Mutating a nanobody against dUTP diphosphatase

Target, dUTP diphosphatase from Pseudomonadota: MDLRALLDAPLTLEPGQCELVRTGLAIHIGDPNLAGLILPRSGLGHKHGIVLGNLVGLIDSDYQGELMISTWNRGNTTFVLEPFERLAQYVLVPVVQAELQVVESFETSLRGEGGFGSSGRH

Starting nanobody, numbered sequentially along the chain: EVQLLESGGGLVQPGGSLRLSCAASGFTVKKSIMSWVRQAPGKGPEWVSGISSLGARTYYADSVKGRFTISRDNSKNTLYLQMNSLRAEDTAVYYCAKADPTPKIGEGSVYRGQGTLVTVSS

The predicted pose of the binder on its target:
């Protein structure tokens, strides 16, 4: 879904400037198997050099605050961001939490024909 | 204490017109960023139109530009959406929304009413 700039007046972004822009939305995901991503819009990025200062926003499933967009003008021209302009995209993605195993070594690579651990007799 | 009551929805034929109203209490419309948002059955919310806190600037989604007009009546503390040249794709529940231009830290800053249903069908 689109995230729009909640501004009371146009915001001027000079080349290199990065500003935190409100959206007026709070989305509680609630499901720990999901996360939110805030992604740049290709039109703004390609045509105007407007991207996210944090590149991609990762939103944890328990976050309940207002979604904020770090807005970076990486271009070489001044950009004027209008109130309610579409600024970013929000998507839900499934996530899998890793479980780490601490090991002293990995298995030796496959060499020869016999499979793991026993193949060296051939 | 903030209350928003949308009204003026109904059944209308394609090409017809409706005027939506949003009666506000517990805050002053002219000191707030106001907007209209709609949600069609089975779809996510879509921003329709916005008006600045001082009312000097109005904004519209491309899908409604030229057909819809946002306005306010400060003496009645009421927001309006005049909808002309209605199409089937305008069928949705319409909500008015209020945001403060300078929100306090830690407060939720966006409110909406219960909505009013607009059905555009022959």
């Amino acid at each position: 879904m689109d995230l729009r700039a909640l501004l009371d007046a146009p915001l001027t972004l000079e080349p290199g400037q990065c500003e935190l822009v409100r959206t007026g939305l709070a989305i509680h995901i609630g499901d720990p198997n999901l996360a939110g991503l805030i992604l740049p819009r290709s039109g703004l990025g390609h045509k105007h050099g407007i991207v996210l200062g944090n590149l991609v926003g990762l939103i944890d499933s328990d976050y309940q605050g207002e979604l904020m967009i770090s807005t970076w003008n990486r271009g070489n021209t001044t950009f004027v961001l209008e109130p309610f302009e579409r600024l970013a995209q929000y998507v839900l993605v499934p996530v899998v939490q890793a479980e780490l195993q601490v090991v002293e070594s990995f298995e030796t690579s496959l060499r020869g024909e016999g499979g793991f651990g026993s193949s060296g007799r051939h | 204490e903030v209350q928003l009551l949308e009204s003026g929805g109904g059944l209308v034929q394609p090409g017809g017109s409706l005027r939506l109203s949003c009666a506000a209490s517990g805050f002053t419309v002219k000191k707030s960023i106001m907007s209209w948002v709609r949600q069609a059955p089975g779809k996510g919310p879509e921003w329709v139109s916005g008006i600045s806190s001082l009312g000097a600037r109005t904004y519209y989604a491309d899908s409604v530009k030229g057909r819809f007009t946002i306005s306010r009546d400060n003496s009645k503390n009421t927001l309006y959406l005049q909808m002309n040249s209605l199409r089937a794709e305008d069928t949705a529940v319409y909500y008015c929304a209020k945001a403060d231009p300078t929100p306090k830290i830690g407060e939720g800053s966006v409110y909406r009413g219960q909505g009013t249903l607009v059905t555009v069908s022959s």

All structures and binding effects here are computed, not measured.

1. Q: In the binder's CDR2, Ser52 grazes target Asp8 and Leu54 has no stable contact. Is the binder predicted to bind better with S52T/L54K? A: Yes, better, and this design becomes the current lead. Thr52 rests against target Asp8 and Pro83, while Lys54 brushes Asp8. Binder Tyr59 gains a hydrogen bond to target Glu82, and binder Pro101 leaves Asp8. Threonine's extra methyl may fill a gap and lysine may suit the acidic surroundings, but their contributions cannot be separated.

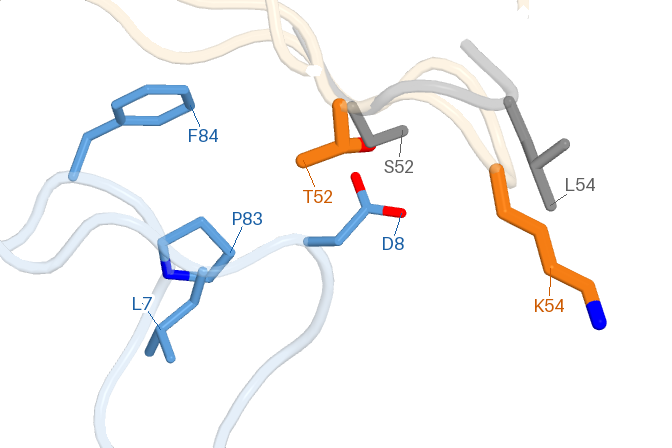
S52T/L54K beside target Asp8, Pro83 and Phe84, with old side chains gray, new ones orange and target residues blue. Each close-up shows one of several predicted models, with close polar atoms joined by dashes; the text counts only contacts that most of the models share.

2. Q: Binder Ile51 lightly touches target Phe84, and Ser53 hydrogen-bonds to target Asp8 through backbone and side chain. Quick check on I51P/S53F: predicted gain, loss, or wash? A: A large loss. The binder cannot be placed reliably on the target. Phenylalanine lacks serine's hydroxyl, and proline may distort the start of CDR2.

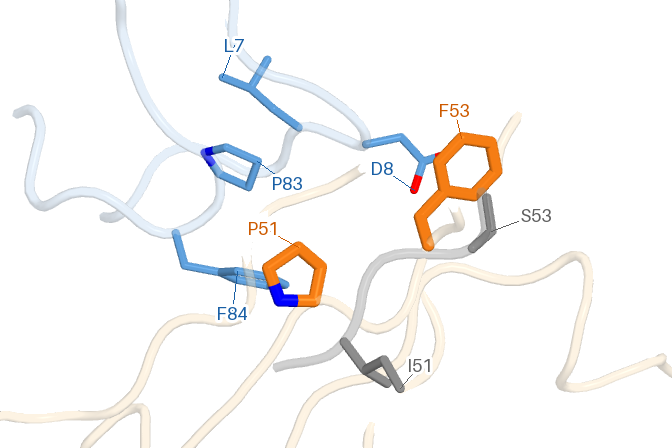
I51P/S53F laid onto the current lead's pose, near target Asp8 and Phe84.

3. Q: Binder Arg57 lies against target Pro10, while Ile105 in CDR3 has no regular partner. If you tried R57K/I105E, what would you anticipate for binding? A: Essentially no predicted change, so the current lead stays. Neither new residue holds a contact, which suggests that touching Pro10 matters little.

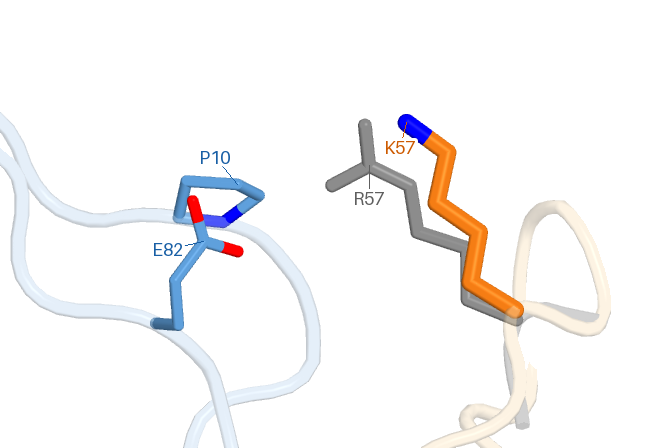
R57K with target Pro10 and Glu82.

4. Q: Binder Ile33 in CDR1 nestles against target Leu6, Asp8 and Phe84. In CDR3, Pro101 skims target Arg22 and Ser109 has no lasting contact. Is binding expected to be better with I33R/P101L/S109R? A: No, worse. Arg33 keeps Leu6 and Phe84 but loses Asp8, Leu101 makes a backbone hydrogen bond to Arg22, and Arg109 just reaches target Gly24. A charge at position 33 may sit poorly between hydrophobic neighbors.

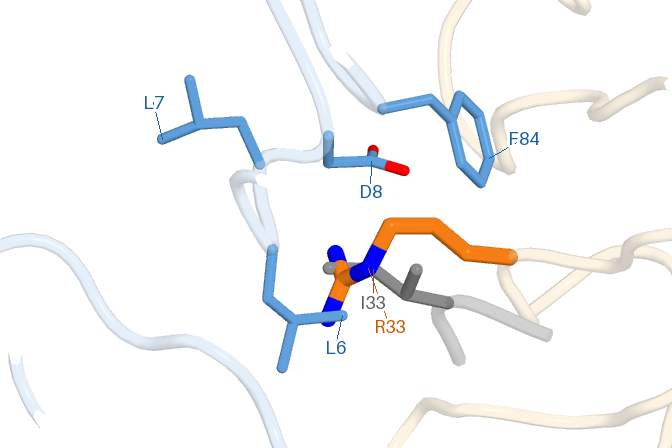
I33R among target Leu6, Asp8 and Phe84.

5. Q: Binder Thr52 contacts target Asp8 and Pro83, and Pro101 grazes target Arg22. Tyr59 in CDR2 hydrogen-bonds to target Glu82 and leans on target Pro83 and Phe84. Is T52K/Y59H/P101Y a predicted gain, loss, or wash? A: A large loss. No dependable pose emerges. Lysine may be too long for threonine's niche, and histidine may not reproduce tyrosine's reach and packing.

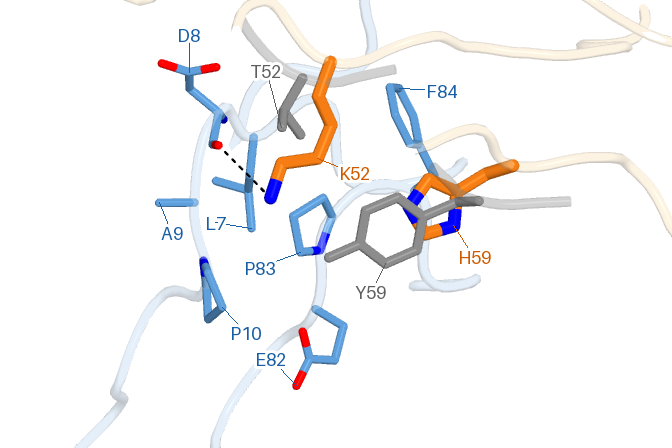
T52K/Y59H near target Asp8, Glu82, Pro83 and Phe84.

6. Q: In the binder's CDR3, the Asp100 backbone hydrogen-bonds to target Arg22, while Ile105 and Gly108 have no consistent partners. What would you anticipate from D100Q/I105Y/G108F? A: Essentially no change in predicted binding, and the mutations are not kept. Gln100 preserves the backbone bond, Tyr105 meets target His28 and Phe108 meets target Leu25, but binder Val110 loses target Gly24. The gains may simply offset that loss.

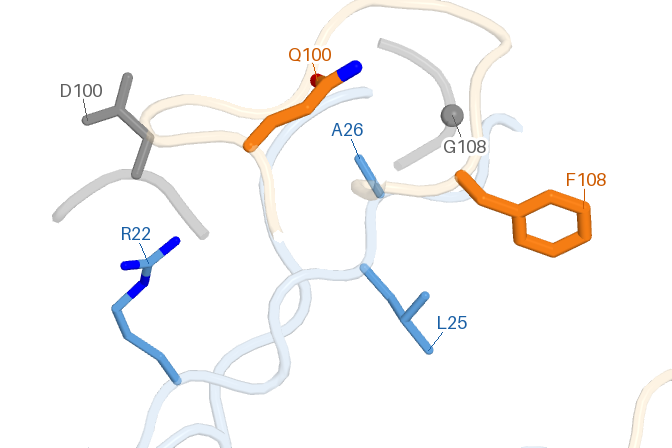
D100Q/G108F with target Arg22, Leu25 and Ala26.

7. Q: Binder Ile33 touches target Leu6, Asp8 and Phe84, and Thr52 touches target Asp8 and Pro83. Is the binder predicted to do better with I33R/T52Y? A: No, far worse. Its position on the target becomes uncertain. Arg33 still allows a pose in design 4, so crowding by the tyrosine ring, alone or with arginine, is a plausible cause.

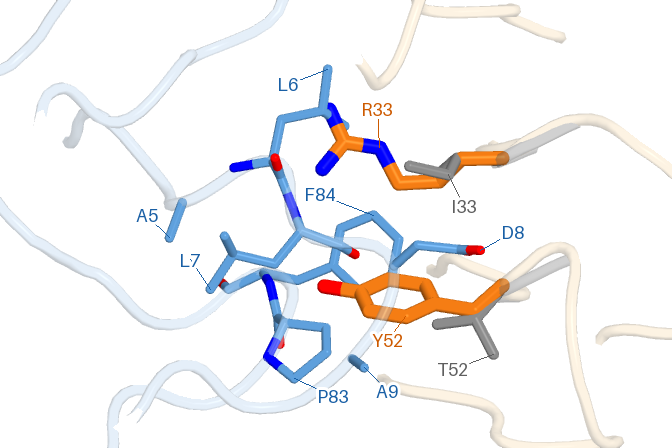
I33R/T52Y laid onto the current lead's pose, near target Leu6, Asp8, Pro83 and Phe84.

8. Q: Binder Tyr59 bonds to target Glu82 and covers target Pro83 and Phe84, while Pro103 in CDR3 brushes target Glu66. Quick check on Y59L/P103S: gain, loss, or wash? A: A predicted loss. Leu59 retains the packing without the hydrogen bond, and Ser103 grazes target Arg22. Binder Arg57 gains a salt bridge to Glu82, and binder Pro101 and Ile105 reach target Asp8 and Met68, respectively. Losing tyrosine's ring and hydroxyl may outweigh these additions.

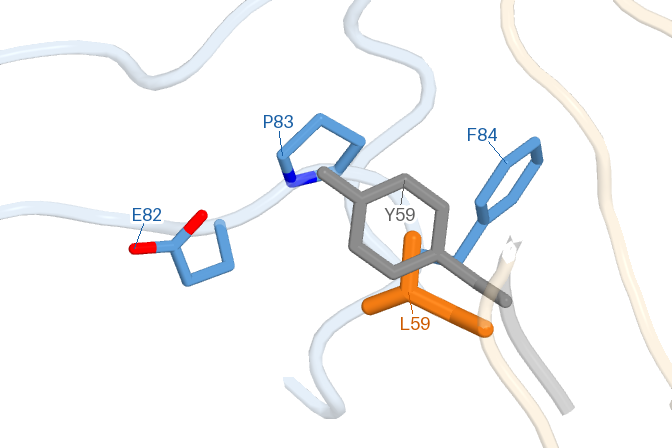
Y59L beside target Glu82, Pro83 and Phe84.

9. Q: Binder Thr52 sits against target Asp8 and Pro83, and Ile105 has no settled contact. If you tried T52R/I105Y, what would you expect? A: A decline in predicted binding. Arg52 keeps threonine's partners, and Tyr105 lies against target Leu20 and hydrogen-bonds to its backbone. The pose shifts, and target Glu82 trades its hydrogen bond with binder Tyr59 for a salt bridge with binder Arg57. The larger side chains may push the binder into a poorer fit.

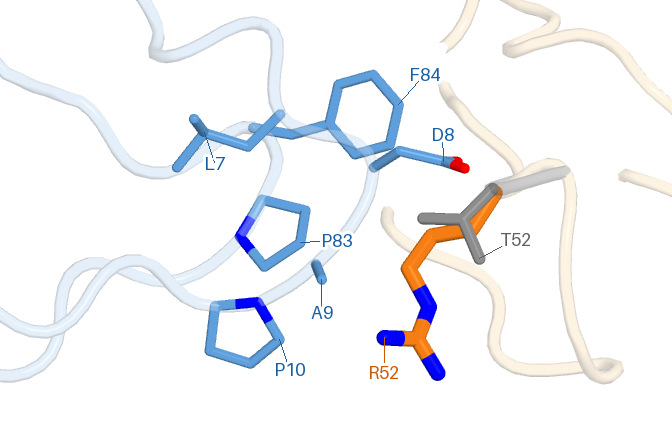
T52R near target Asp8, Pro10 and Pro83.

10. Q: Binder Ile33 contacts target Leu6 and Phe84, Thr52 contacts target Pro83, and both touch target Asp8. Does modelled binding improve with I33H/T52N? A: No, it is far worse. There is no trustworthy pose from which to read contacts. Both mutations replace a beta-branched side chain with a flat polar group, which probably fits this partly hydrophobic patch less well.

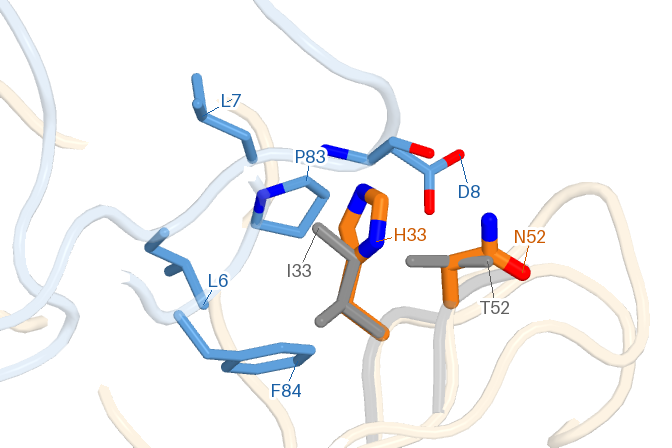
I33H/T52N laid onto the current lead's pose, beside target Leu6, Asp8, Pro83 and Phe84.

11. Q: Binder Ser53 hydrogen-bonds to target Asp8, and Tyr59 engages target Glu82, Pro83 and Phe84. Is S53R/Y59K a gain, loss, or wash? A: A predicted loss. Arg53 keeps the backbone bond and adds packing and a salt bridge with Asp8. Lys59 holds only Phe84, which binder Thr52 now also touches. The new charge pair apparently cannot replace what serine and tyrosine provide.

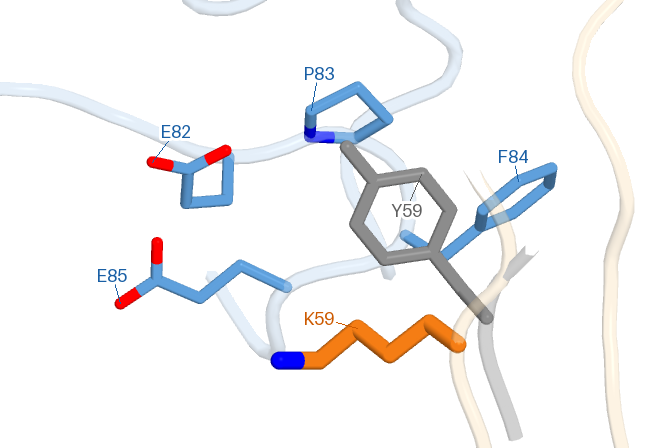
Y59K with target Glu82, Pro83, Phe84 and Glu85.

12. Q: Binder Asp100 bonds through its backbone to target Arg22, while Gly108 and Ser109 lack stable contacts. What outcome would you anticipate for D100N/G108S/S109L? A: A large predicted improvement, making this design the current lead. Leu109 settles against target Gly24, Leu25, Ala26 and Glu66. Asn100 keeps the backbone bond, Ser108 finds no steady partner, and binder framework Asp62 gains a salt bridge to target Arg86. Leucine covering a largely nonpolar surface is the likeliest reason, although it is not tested alone.

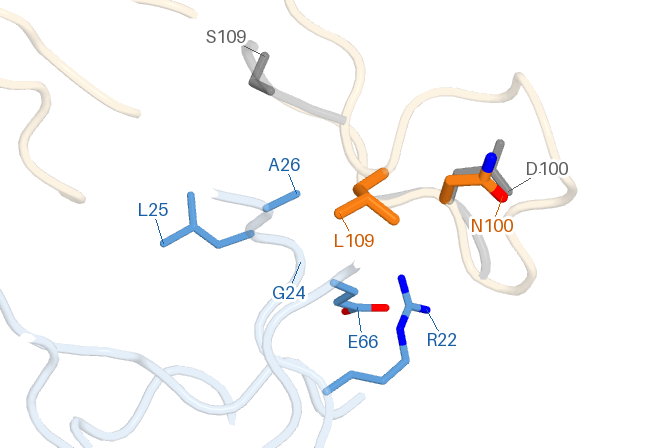
D100N/S109L near target Arg22, Gly24, Leu25, Ala26 and Glu66, with the old binder laid onto the new pose.

13. Q: Binder Ile33 rests on target Leu6, Asp8 and Phe84, and Gly50 in CDR2 just reaches Phe84. Is binding predicted to be better with I33M/G50F? A: No, far worse. Met33 retains only Asp8, while Phe50 presses against target Leu6, Leu7, Pro83 and Phe84. Target Glu82 gains a salt bridge with binder Arg57 but loses its packing with binder Tyr59. The new ring may intrude on a surface that Ile33 already fits well.

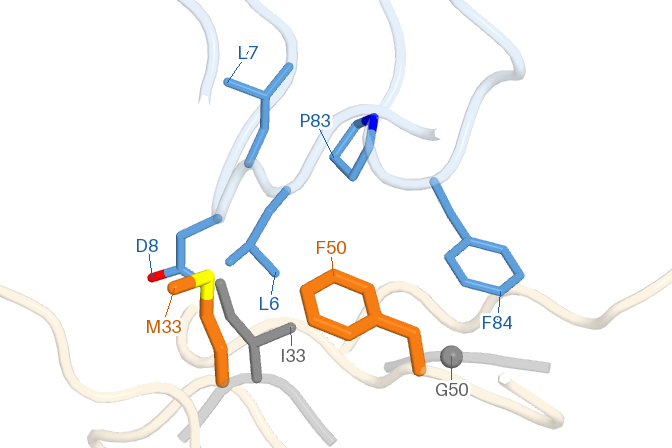
I33M/G50F among target Leu6, Leu7, Asp8, Pro83 and Phe84.

14. Q: Binder Thr52 touches target Asp8 and Pro83, Pro103 now rests on target Arg22, and Leu109 covers target Gly24 to Ala26 and Glu66. Quick check on T52I/P103W/L109S: gain, loss, or wash? A: A large predicted loss. Ile52 adds target Phe84 and Trp103 bonds backbone to backbone with Ala26, but Ser109 holds none of leucine's contacts. Binder Arg57 and Tyr59 also lose target Pro10 and Glu82, respectively. This supports a major role for Leu109, though the other mutations may share the blame.

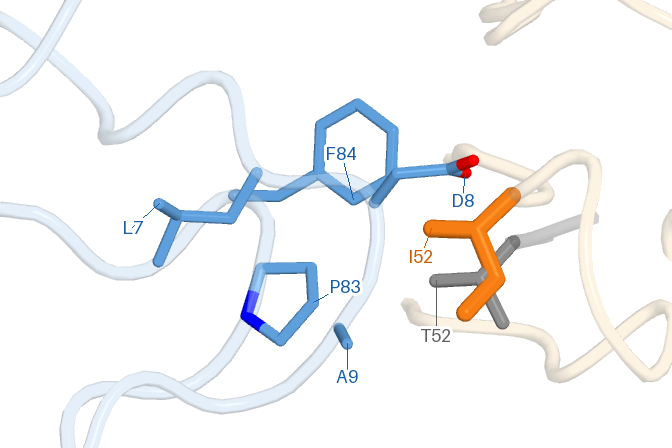
T52I beside target Asp8, Pro83 and Phe84.

15. Q: In the binder's CDR3, Val110 lies on target Gly24, while Lys104 and Glu107 make no persistent contact. If you tried K104D/E107D/V110Y, what would you anticipate? A: A predicted decline. Tyr110 only skims Gly24 and neither aspartate engages the target, although binder Lys54 gains a backbone hydrogen bond to target Asp8. Tyrosine may be too bulky here, and the charge reversal could also contribute.

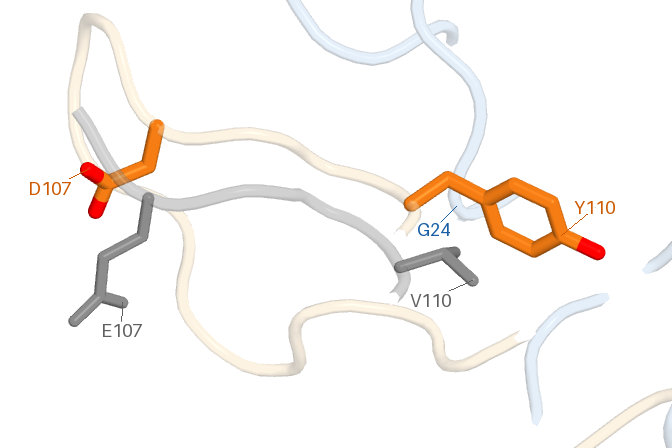
E107D/V110Y with target Gly24.

16. Q: Binder Val29 in CDR1 and Gly106 in CDR3 have no regular partners, while Val110 contacts target Gly24. Is the binder expected to bind better with V29I/G106T/V110Y? A: No, worse. Tyr110 still rests on Gly24, and Ile29 and Thr106 gain no partners, so the contacts do not explain the decline. V110Y is shared with design 15, which makes it a suspect.

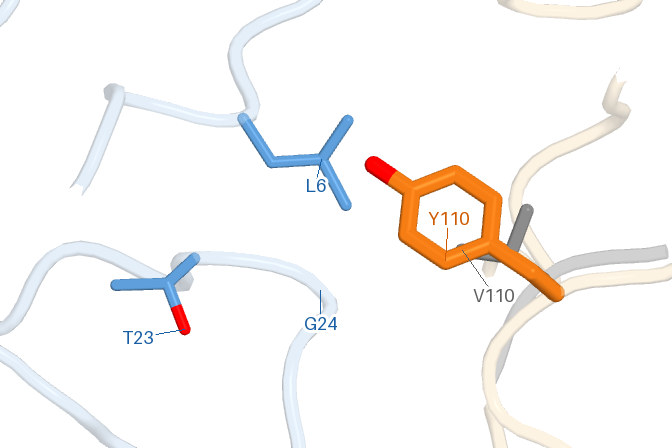
V110Y near target Leu6, Thr23 and Gly24.

Design 12 is the best overall, carrying S52T/L54K/D100N/G108S/S109L. It is predicted to bind far better than the starting nanobody, with moderate confidence in the modelled interface.

Final sequence: EVQLLESGGGLVQPGGSLRLSCAASGFTVKKSIMSWVRQAPGKGPEWVSGITSKGARTYYADSVKGRFTISRDNSKNTLYLQMNSLRAEDTAVYYCAKANPTPKIGESLVYRGQGTLVTVSS

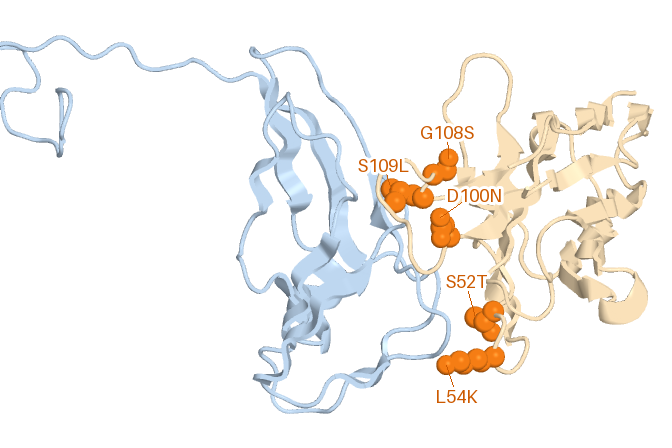
The whole final complex, with the target pale blue, the binder pale orange and side chains that differ from the start as orange spheres.

The predictions favor a binder that covers two patches. On the first, around target Leu6, Asp8 and Glu82 to Phe84, they favor a branched hydrophobic Ile33, a compact Thr52, a small hydrogen-bonding Ser53 and a Tyr59 that offers both ring and hydroxyl. Binder Lys54 lies against Asp8, while framework Trp47 contacts target Arg4 and Phe84, and framework Asp62 pairs with target Arg86.

On the second patch, around target Arg22 to Ala26, they favor aliphatic side chains in CDR3, Leu109 and Val110, with backbone hydrogen bonds from binder positions 100 and 101 to Arg22. Because the mutations come in groups, these preferences remain inferences. The predictions argue against replacing binder Ile33 or Tyr59, adding bulk at positions 50, 52, 53 or 110, or shrinking Leu109, even when the new design picks up other contacts.